# Designing a minibinder for a septum formation-related domain

How can a small protein grip a surface that mixes exposed backbone, nonpolar patches and acidic side chains? Backbone groups need hydrogen-bond partners, nonpolar patches need a close fit, and charges are costly to bury. A site on the septum formation-related domain-containing protein from Acidimicrobiia poses all three problems.

Target sequence: MKFAVVALCALLGITGCTTDRSASFGDQSVRDSSGRITSGGKVGVLRLMPGDCFILGADEIEVVDGVPCEDDHNAEVFSIFELASTDWPGSRAVAQVAEKGCVDRFRGATGHAFDPVHVAITGYAPSEQSWGDDRKVLCVVTTHDLGSVRGRVTK

Starting binder, 63 residues: MLLREYKTPNIHITRYLIRRDDGRLYVLRIEEVEDENGNVKFSFLPYLYDPKDPFKYKSPYEQ

This is the structural model for those sequences.
Amino acid sequence: MKFAVVALCALLGITGCTTDRSASFGDQSVRDSSGRITSGGKVGVLRLMPGDCFILGADEIEVVDGVPCEDDHNAEVFSIFELASTDWPGSRAVAQVAEKGCVDRFRGATGHAFDPVHVAITGYAPSEQSWGDDRKVLCVVTTHDLGSVRGRVTK
Amino acid sequence: MLLREYKTPNIHITRYLIRRDDGRLYVLRIEEVEDENGNVKFSFLPYLYDPKDPFKYKSPYEQ
Repeated sequence: MKFAVVALCALLGITGCTTDRSASFGDQSVRDSSGRITSGGKVGVLRLMPGDCFILGADEIEVVDGVPCEDDHNAEVFSIFELASTDWPGSRAVAQVAEKGCVDRFRGATGHAFDPVHVAITGYAPSEQSWGDDRKVLCVVTTHDLGSVRGRVTK
Repeated sequence: MLLREYKTPNIHITRYLIRRDDGRLYVLRIEEVEDENGNVKFSFLPYLYDPKDPFKYKSPYEQ
């Protein structure tokens, strides 16, 4: 039964069925001339920019709901930086350097000292696959329980 | 120190206990997710260690 169903789909010539919701997804939000989101839409995580506000969904990590910062959100990009071009240091080492780099940049980006009691820092760091081409770290501030806030913390 | 590891062919989530310069203990959650095209996204989430709930803030990919 299951194999026959798969074979029927293949025989019907259904090819190129893609579920790619990653960096290639793009950016379906509306942005003003300064790049700030003015109307919400789905945004591939790698298309987010410093100052973008978004909603982290429970079931998706690679595509998020970008929203205007005056609307409800639970996450904000506060910095993007690049890790040094070396041989792949291992995922543990990359995560630790990326996290420290985001913590160190929080005051400069927001004007406030990082207080881990009240907010969390998360982010996206380079994978081994991307290391040769893209070593960017995306620094994100969130609420601990992913509860909603309004307004920006950047600038 | 490694506290927990969750691994499937496409998902690898680890949690480490670390001590920061403020003297407090934190859990660092590291998450790697591979999509159907072989692209890998990597994310991290540090949070204060709570011995009553050391594995809070579960990833959507964790069972």

The binder's fourth strand pairs with a target strand, while its side chains reach toward a neighboring target helix. Each design below mutates the working design, meaning the best one so far. All structures and binding outcomes are computational estimates, and none has been measured.

## 1. P60R

Binder Pro60 sits in a loop against target Ala58 and Asp59. What does arginine do here?

Prediction: Predicted binding is about the same, so proline stays. Arg60 forms a salt bridge with target Asp59 but leaves Ala58, perhaps an even trade.

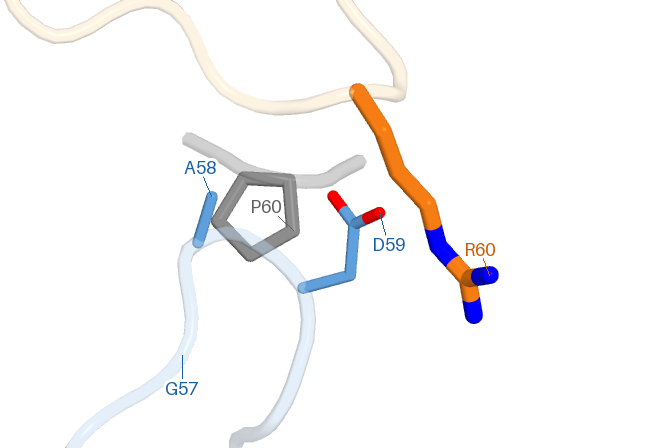
P60R near target Ala58 and Asp59, with the old side chain gray, the new one orange and target residues blue. Only one of the repeated predictions is pictured each time, with dashes for its possible hydrogen bonds; a bond that most other predictions lack is treated as absent in the text.

## 2. K41H/P60K

Binder Lys41, on strand 4, rests against target Glu62, and binder Pro60 against target Ala58 and Asp59. What if both change?

Prediction: Predicted affinity is much higher, and this becomes the working design. His41 touches target Ile61 as well as Glu62, while Lys60 hydrogen-bonds to the backbone of target Ala58. Binder Phe42 also gains target Trp88, though binder Pro46 and Tyr57 lose contacts. Either mutation, or both, could be responsible.

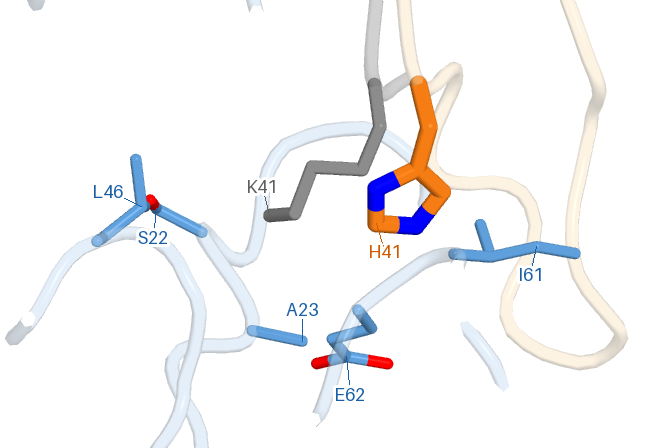
K41H with target Ile61 and Glu62.

## 3. R20L

On strand 2, binder Arg20 lies against target Glu99 and forms a salt bridge with it. How does leucine compare?

Prediction: The modelled interface deteriorates sharply, and arginine is kept. Leu20 meets target Val117 instead, the binder shifts, and binder Asp21 loses its salt bridge to target Lys100. A polar partner for Glu99 probably helps position the binder.

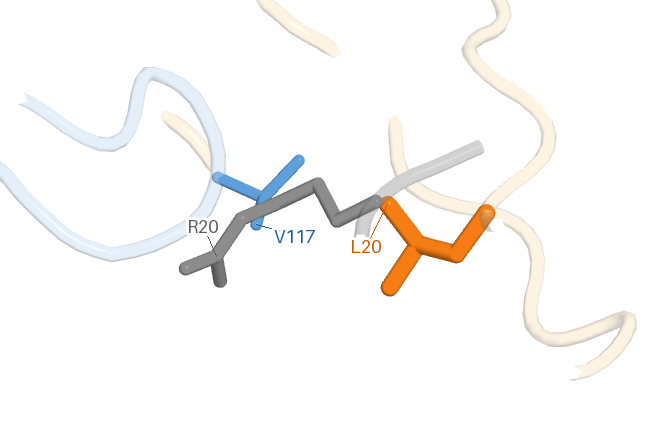
R20L near target Val117, with the old binder laid onto the new pose.

## 4. V40Y/Y57H

Binder Val40, on strand 4, touches target Ser127 and hydrogen-bonds through its backbone to Gln129. The binder's loop residue Tyr57 grazes target His144. What follows from replacing both?

Prediction: This is a poorer predicted binder and is set aside. Tyr40 contacts target Ser127 and Gln129, but binder positions 38 and 40 lose their backbone hydrogen bonds to Gln129. His57 finds no lasting partner. The lost bonds may matter, though neither mutation is isolated.

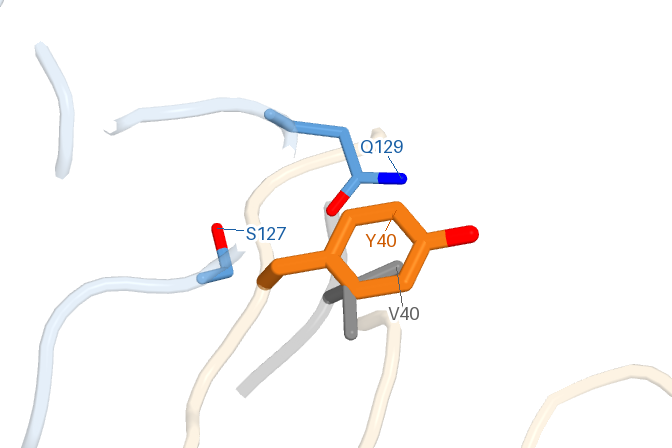
V40Y beside target Ser127 and Gln129.

## 5. F42I

Binder Phe42, on strand 4, contacts target Trp88, Ser91, Val94, Ala95 and Ala125 through Ser127, and pairs backbones with Ala125. What happens without its ring?

Prediction: Predicted affinity hardly changes, and the working design stands. Ile42 keeps target Ser91, Ala125, Ser127 and the backbone pairing, suggesting that the ring's additional contacts bring little net benefit.

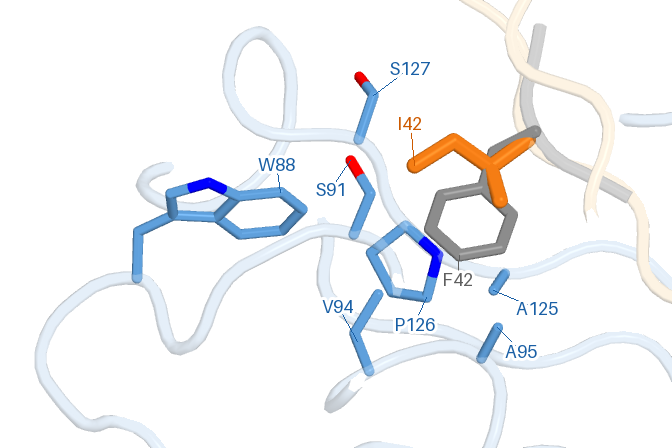
F42I among target Trp88, Ser91, Val94 and Ala125.

## 6. V40I

Binder Val40 meets target Ser127 and bonds through its backbone to Gln129. What does one more carbon do?

Prediction: Binding is expected to be similar, so valine remains. Ile40 preserves both interactions and adds packing against target Gln129, while binder Phe42 loses target Trp88. The extra carbon seems merely tolerated.

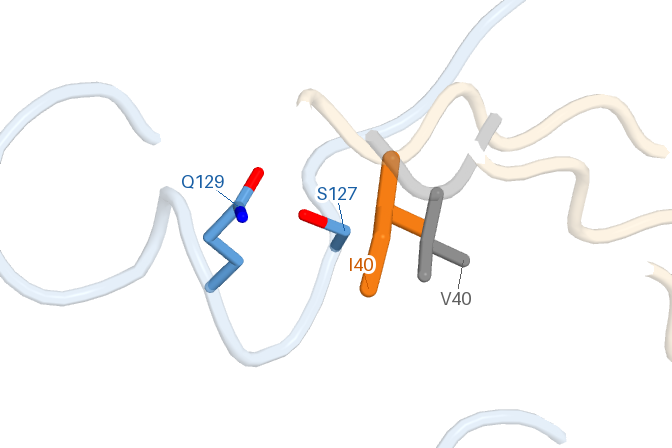
V40I beside target Ser127 and Gln129.

## 7. Y26M/F44Q

Binder Tyr26, on strand 3, touches target Pro116. Binder Phe44, on strand 4, nestles among target Ala98, Glu99, Cys102, Val137 and Thr122 through Ala125, with backbone hydrogen bonds to Thr122 and Gly123. How do methionine and glutamine fare?

Prediction: Predicted binding is far weaker, and neither is kept. The binder sits differently: Met26 still touches target Pro116, but Gln44 hydrogen-bonds to target Glu99 and pairs backbones with Ile121. A polar amide probably suits the ring's largely nonpolar pocket badly, although Y26M may contribute.

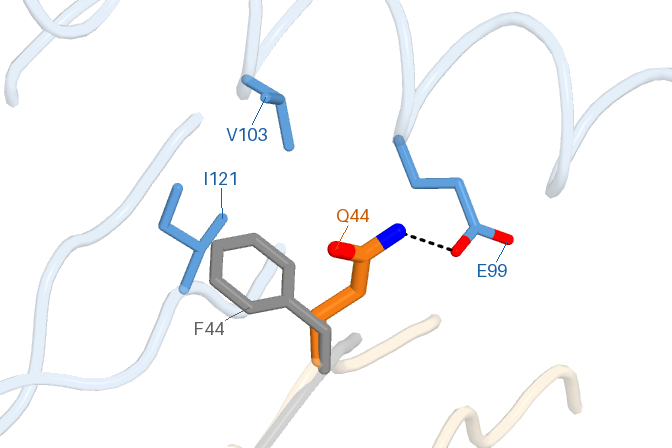
F44Q near target Glu99, Val103 and Ile121, with the old binder laid onto the new pose.

## 8. F42M

Binder Phe42 spans the target from Trp88 and the helix at Ser91 across to Ala125. What does an unbranched, flexible side chain do there?

Prediction: The result is a better predicted binder and the new working design. Met42 retains target Ser91 and Ala125, including the backbone pairing. Its reduced contacts do not explain the gain, but methionine may fit with less strain than a ring or a branched chain.

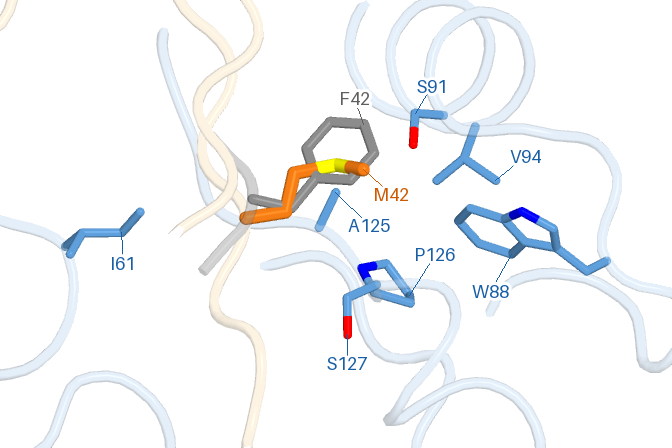
F42M among target Trp88, Ser91, Val94 and Ala125.

## 9. D21E/Y57F

In the binder's loops, Asp21 forms a salt bridge with target Lys100, and Tyr57 brushes target Asp145. Do two conservative mutations matter?

Prediction: The modelled interface is about as good as before, and neither is adopted. Glu21 only skims target Lys100, as Phe57 does target His144. The salt bridge appears dispensable.

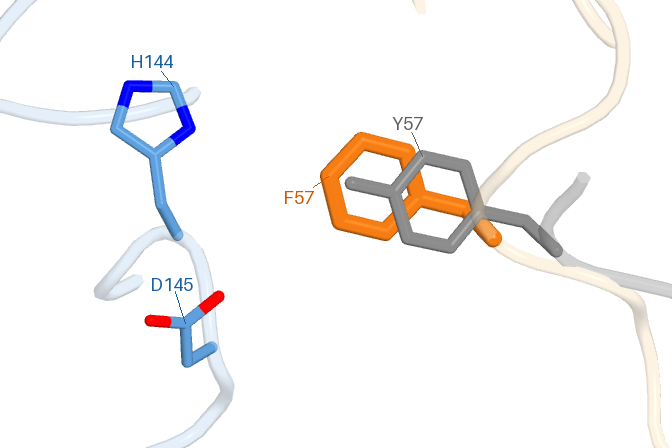
Y57F near target His144 and Asp145.

## 10. M1I

Binder Met1 begins strand 1 and makes only glancing contact with target Arg92. What is the effect of isoleucine?

Prediction: Predicted affinity is lower, so methionine stays. Ile1 has no consistent contact with the target, and so small a change in contacts leaves the decline unexplained.

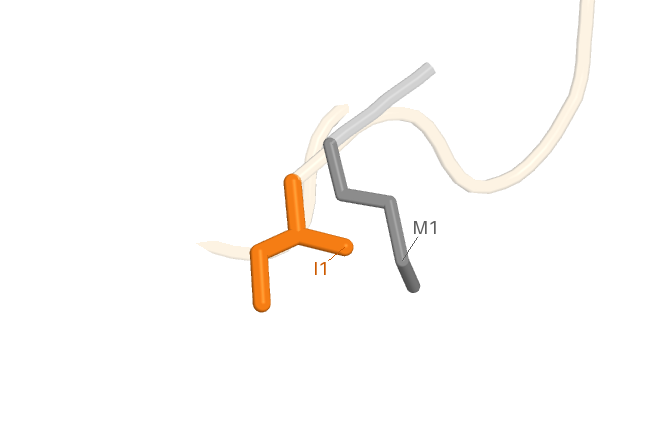
M1I, with no target residue close enough to be drawn.

## 11. R20Q/P46E

Target Glu99 forms a salt bridge with binder Arg20 and touches binder Pro46 on strand 4. What if the binder loses a positive charge and gains a negative one?

Prediction: Predicted binding is essentially level, leaving the working design in place. Gln20 hydrogen-bonds to target Glu99. Glu46 brings a like charge near Glu99 but pairs backbones with target Ile121, and binder Tyr57 gains a hydrogen bond to target His144. The new bonds may offset the less favorable charges.

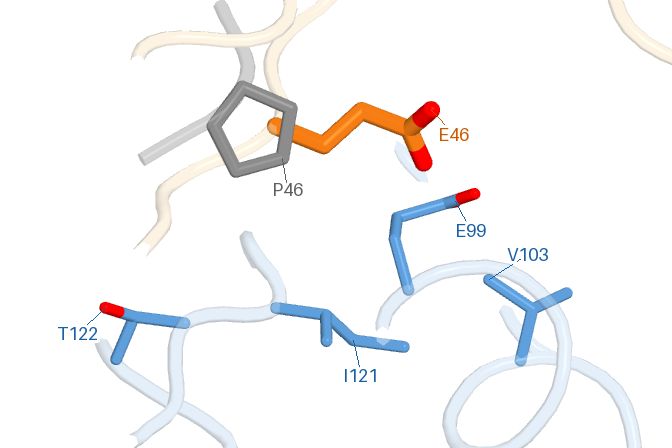
P46E near target Glu99, Val103 and Ile121.

## 12. I30M

Binder Ile30, on strand 3, leans on Ala95 in the target helix. How does a longer side chain perform?

Prediction: This design is expected to be a weaker binder and is dropped. Met30 reaches target Ser91 and Arg92 besides Ala95, while binder Met42 trades target Ser91 for Val94. The two methionines may compete for space.

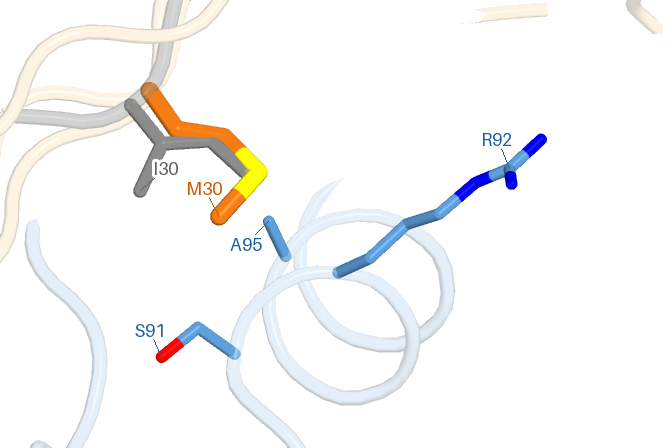
I30M against target Ser91, Arg92 and Ala95.

## 13. E31L/F44M

Binder Glu31, on strand 3, scarcely reaches target Ile61, while binder Phe44 fills the pocket between the target's helix and strand. What comes of leucine and methionine here?

Prediction: The modelled interface deteriorates, and both are discarded. Leu31 contacts target Glu60 and Ile61, and binder Arg29 gains a salt bridge to Glu60. Met44 keeps its backbone bonds and adds target Ala95, but loses packing against Thr122, Tyr124, Ala125 and Val137. A less filled pocket plausibly outweighs the gains.

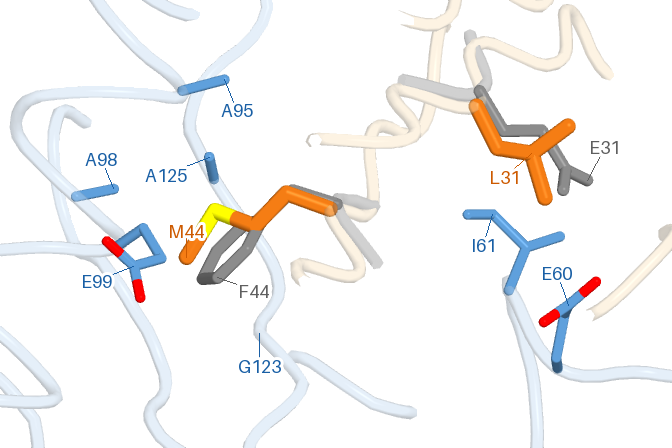
F44M and E31L with target Glu60, Ile61, Ala98 and Gly123.

## 14. M42Y

Binder Met42 touches target Ser91 and Ala125. What does a ring bearing a hydroxyl do in its place?

Prediction: Predicted affinity is much lower, so Met42 remains. Tyr42 adds contacts with target Val94 and Ala95 and hydrogen-bonds to the backbone of Ser91 and Ala95, but binder Phe44 loses target Tyr124. Accommodating the ring and burying its hydroxyl may cost more than those bonds return.

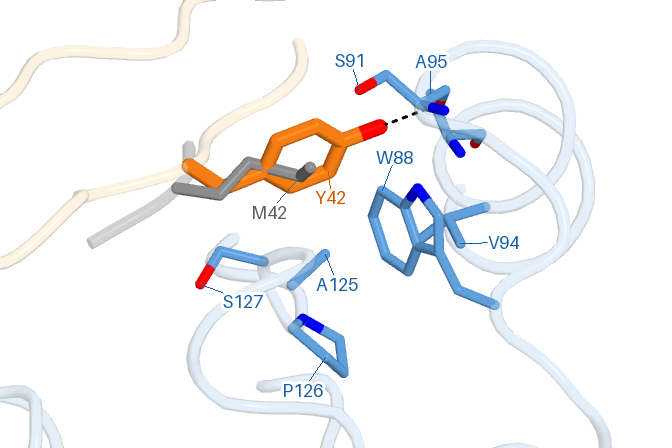
M42Y among target Ser91, Val94, Ala95 and Ala125.

## 15. E32Y

Binder Glu32, on strand 3, hydrogen-bonds to target Ser91. How does tyrosine compare?

Prediction: It makes a far poorer predicted binder, and glutamate is retained. Tyr32 hardly meets target Ser91, binder Val33 loses target Ile61, and binder Val40 loses its backbone bond to target Ser127. The glutamate's hydrogen bond may steady this end of both strands.

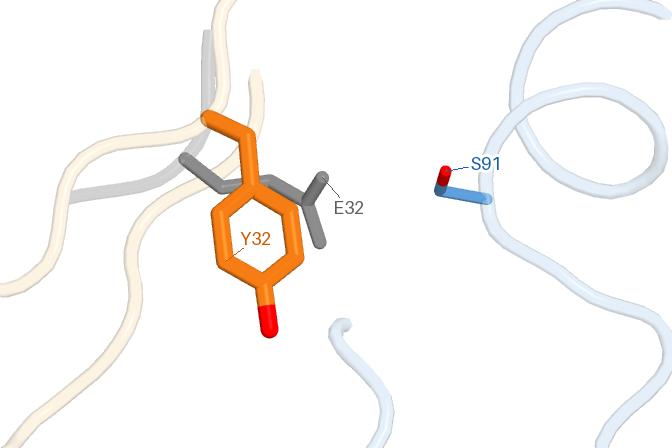
E32Y beside target Ser91.

## 16. I30V/F44M

Binder Ile30 touches target Ala95, and binder Phe44 reaches across its pocket to target Val137. What if both become smaller?

Prediction: Predicted binding is much weaker, and the pair is rejected. Val30 still touches target Ala95. Met44 keeps its backbone bonds but lies against only target Ala98, Gly123 and Ala125. Every design replacing Phe44 fares worse, which points to the ring, although each carries a second mutation.

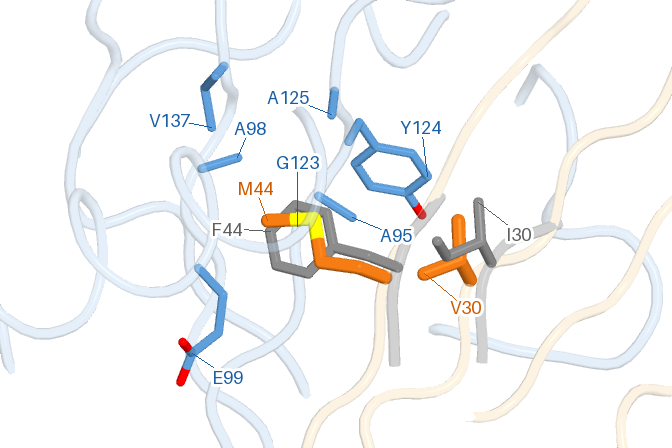
F44M and I30V with target Ala95, Ala98, Gly123 and Val137.

## 17. E31M

Binder Glu31 makes marginal contact with Ile61, in an acidic target loop. What does methionine do here?

Prediction: The modelled interface improves, and Met31 joins the working design. It settles against target Ile61, and binder Arg29 hydrogen-bonds to the backbone of target Ala58. Other contacts rearrange, with binder Tyr57 gaining target Leu146 and binder Asp21 losing its salt bridge. Swapping a negative charge for a nonpolar chain probably suits this loop, a benefit that F44M may mask in design 13.

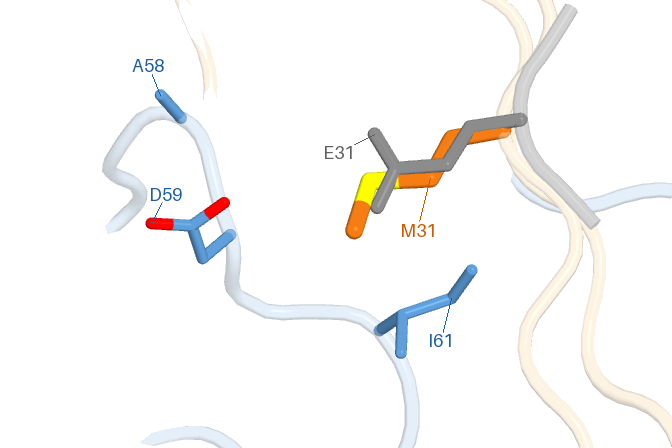
E31M near target Ala58, Asp59 and Ile61.

## 18. P46G

Binder Pro46 rests against target Glu99 and Ile121. What happens with no side chain at all?

Prediction: This design is expected to be a stronger binder and is carried forward. Gly46 forms a backbone hydrogen bond with target Ile121, while binder Tyr26 gains target Pro116 and binder Leu28 gains target Gln96 and Glu99. Unlike proline, glycine has a backbone NH, which likely extends the strand pairing. Glu46 makes that bond too in design 11, but puts a like charge beside Glu99.

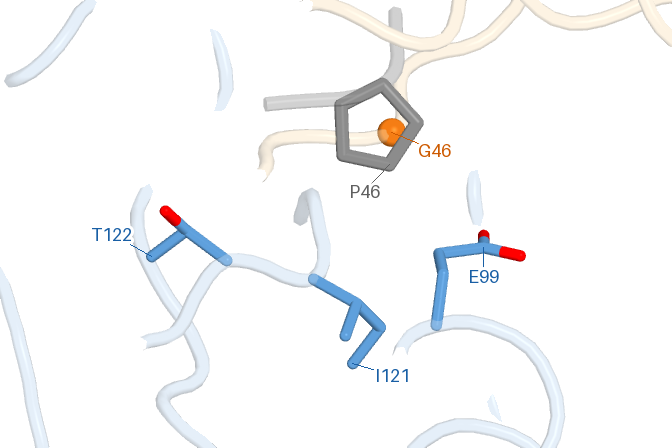
P46G near target Glu99, Ile121 and Thr122.

## What this target wants

The best design overall carries E31M/K41H/F42M/P46G/P60K and is a far better predicted binder than the start, with a confidently modelled interface.

Final sequence: MLLREYKTPNIHITRYLIRRDDGRLYVLRIMEVEDENGNVHMSFLGYLYDPKDPFKYKSKYEQ

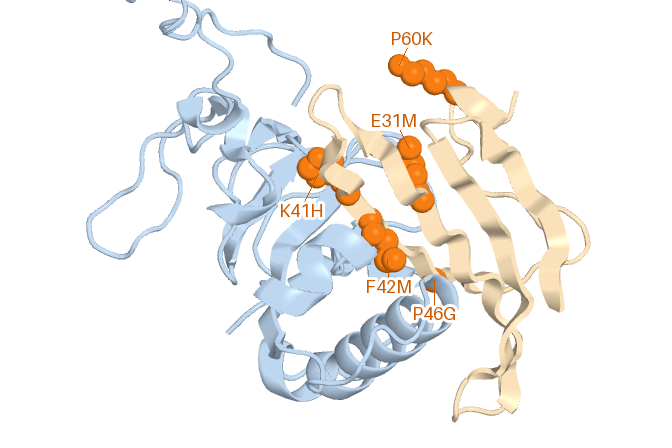
The final complex, with the target pale blue, the binder pale orange and side chains that differ from the start as orange spheres.

The predictions favor a binder strand whose positions 42, 44 and 46 pair with the backbone of target Ala125, Gly123 and Ile121. Along it, they prefer flexible methionine at 42, phenylalanine in the pocket at 44, and glycine over proline at 46. Valine or isoleucine serves at 40.

Facing the target helix, they favor binder Ile30 against Ala95, binder Glu32 bonded to Ser91, and a polar partner for Glu99 at binder position 20. Beside the acidic target loop, they favor uncharged Met31 on the binder, along with His41 and Lys60, whose benefit is seen only as a pair.

They disfavor leucine at binder position 20, methionine at 30, tyrosine at 32 or 42, isoleucine at 1 and, probably, loss of the ring at 44. Added contacts alone are a poor guide: Met30 and Tyr42 both touch more of the target, yet both lower predicted affinity.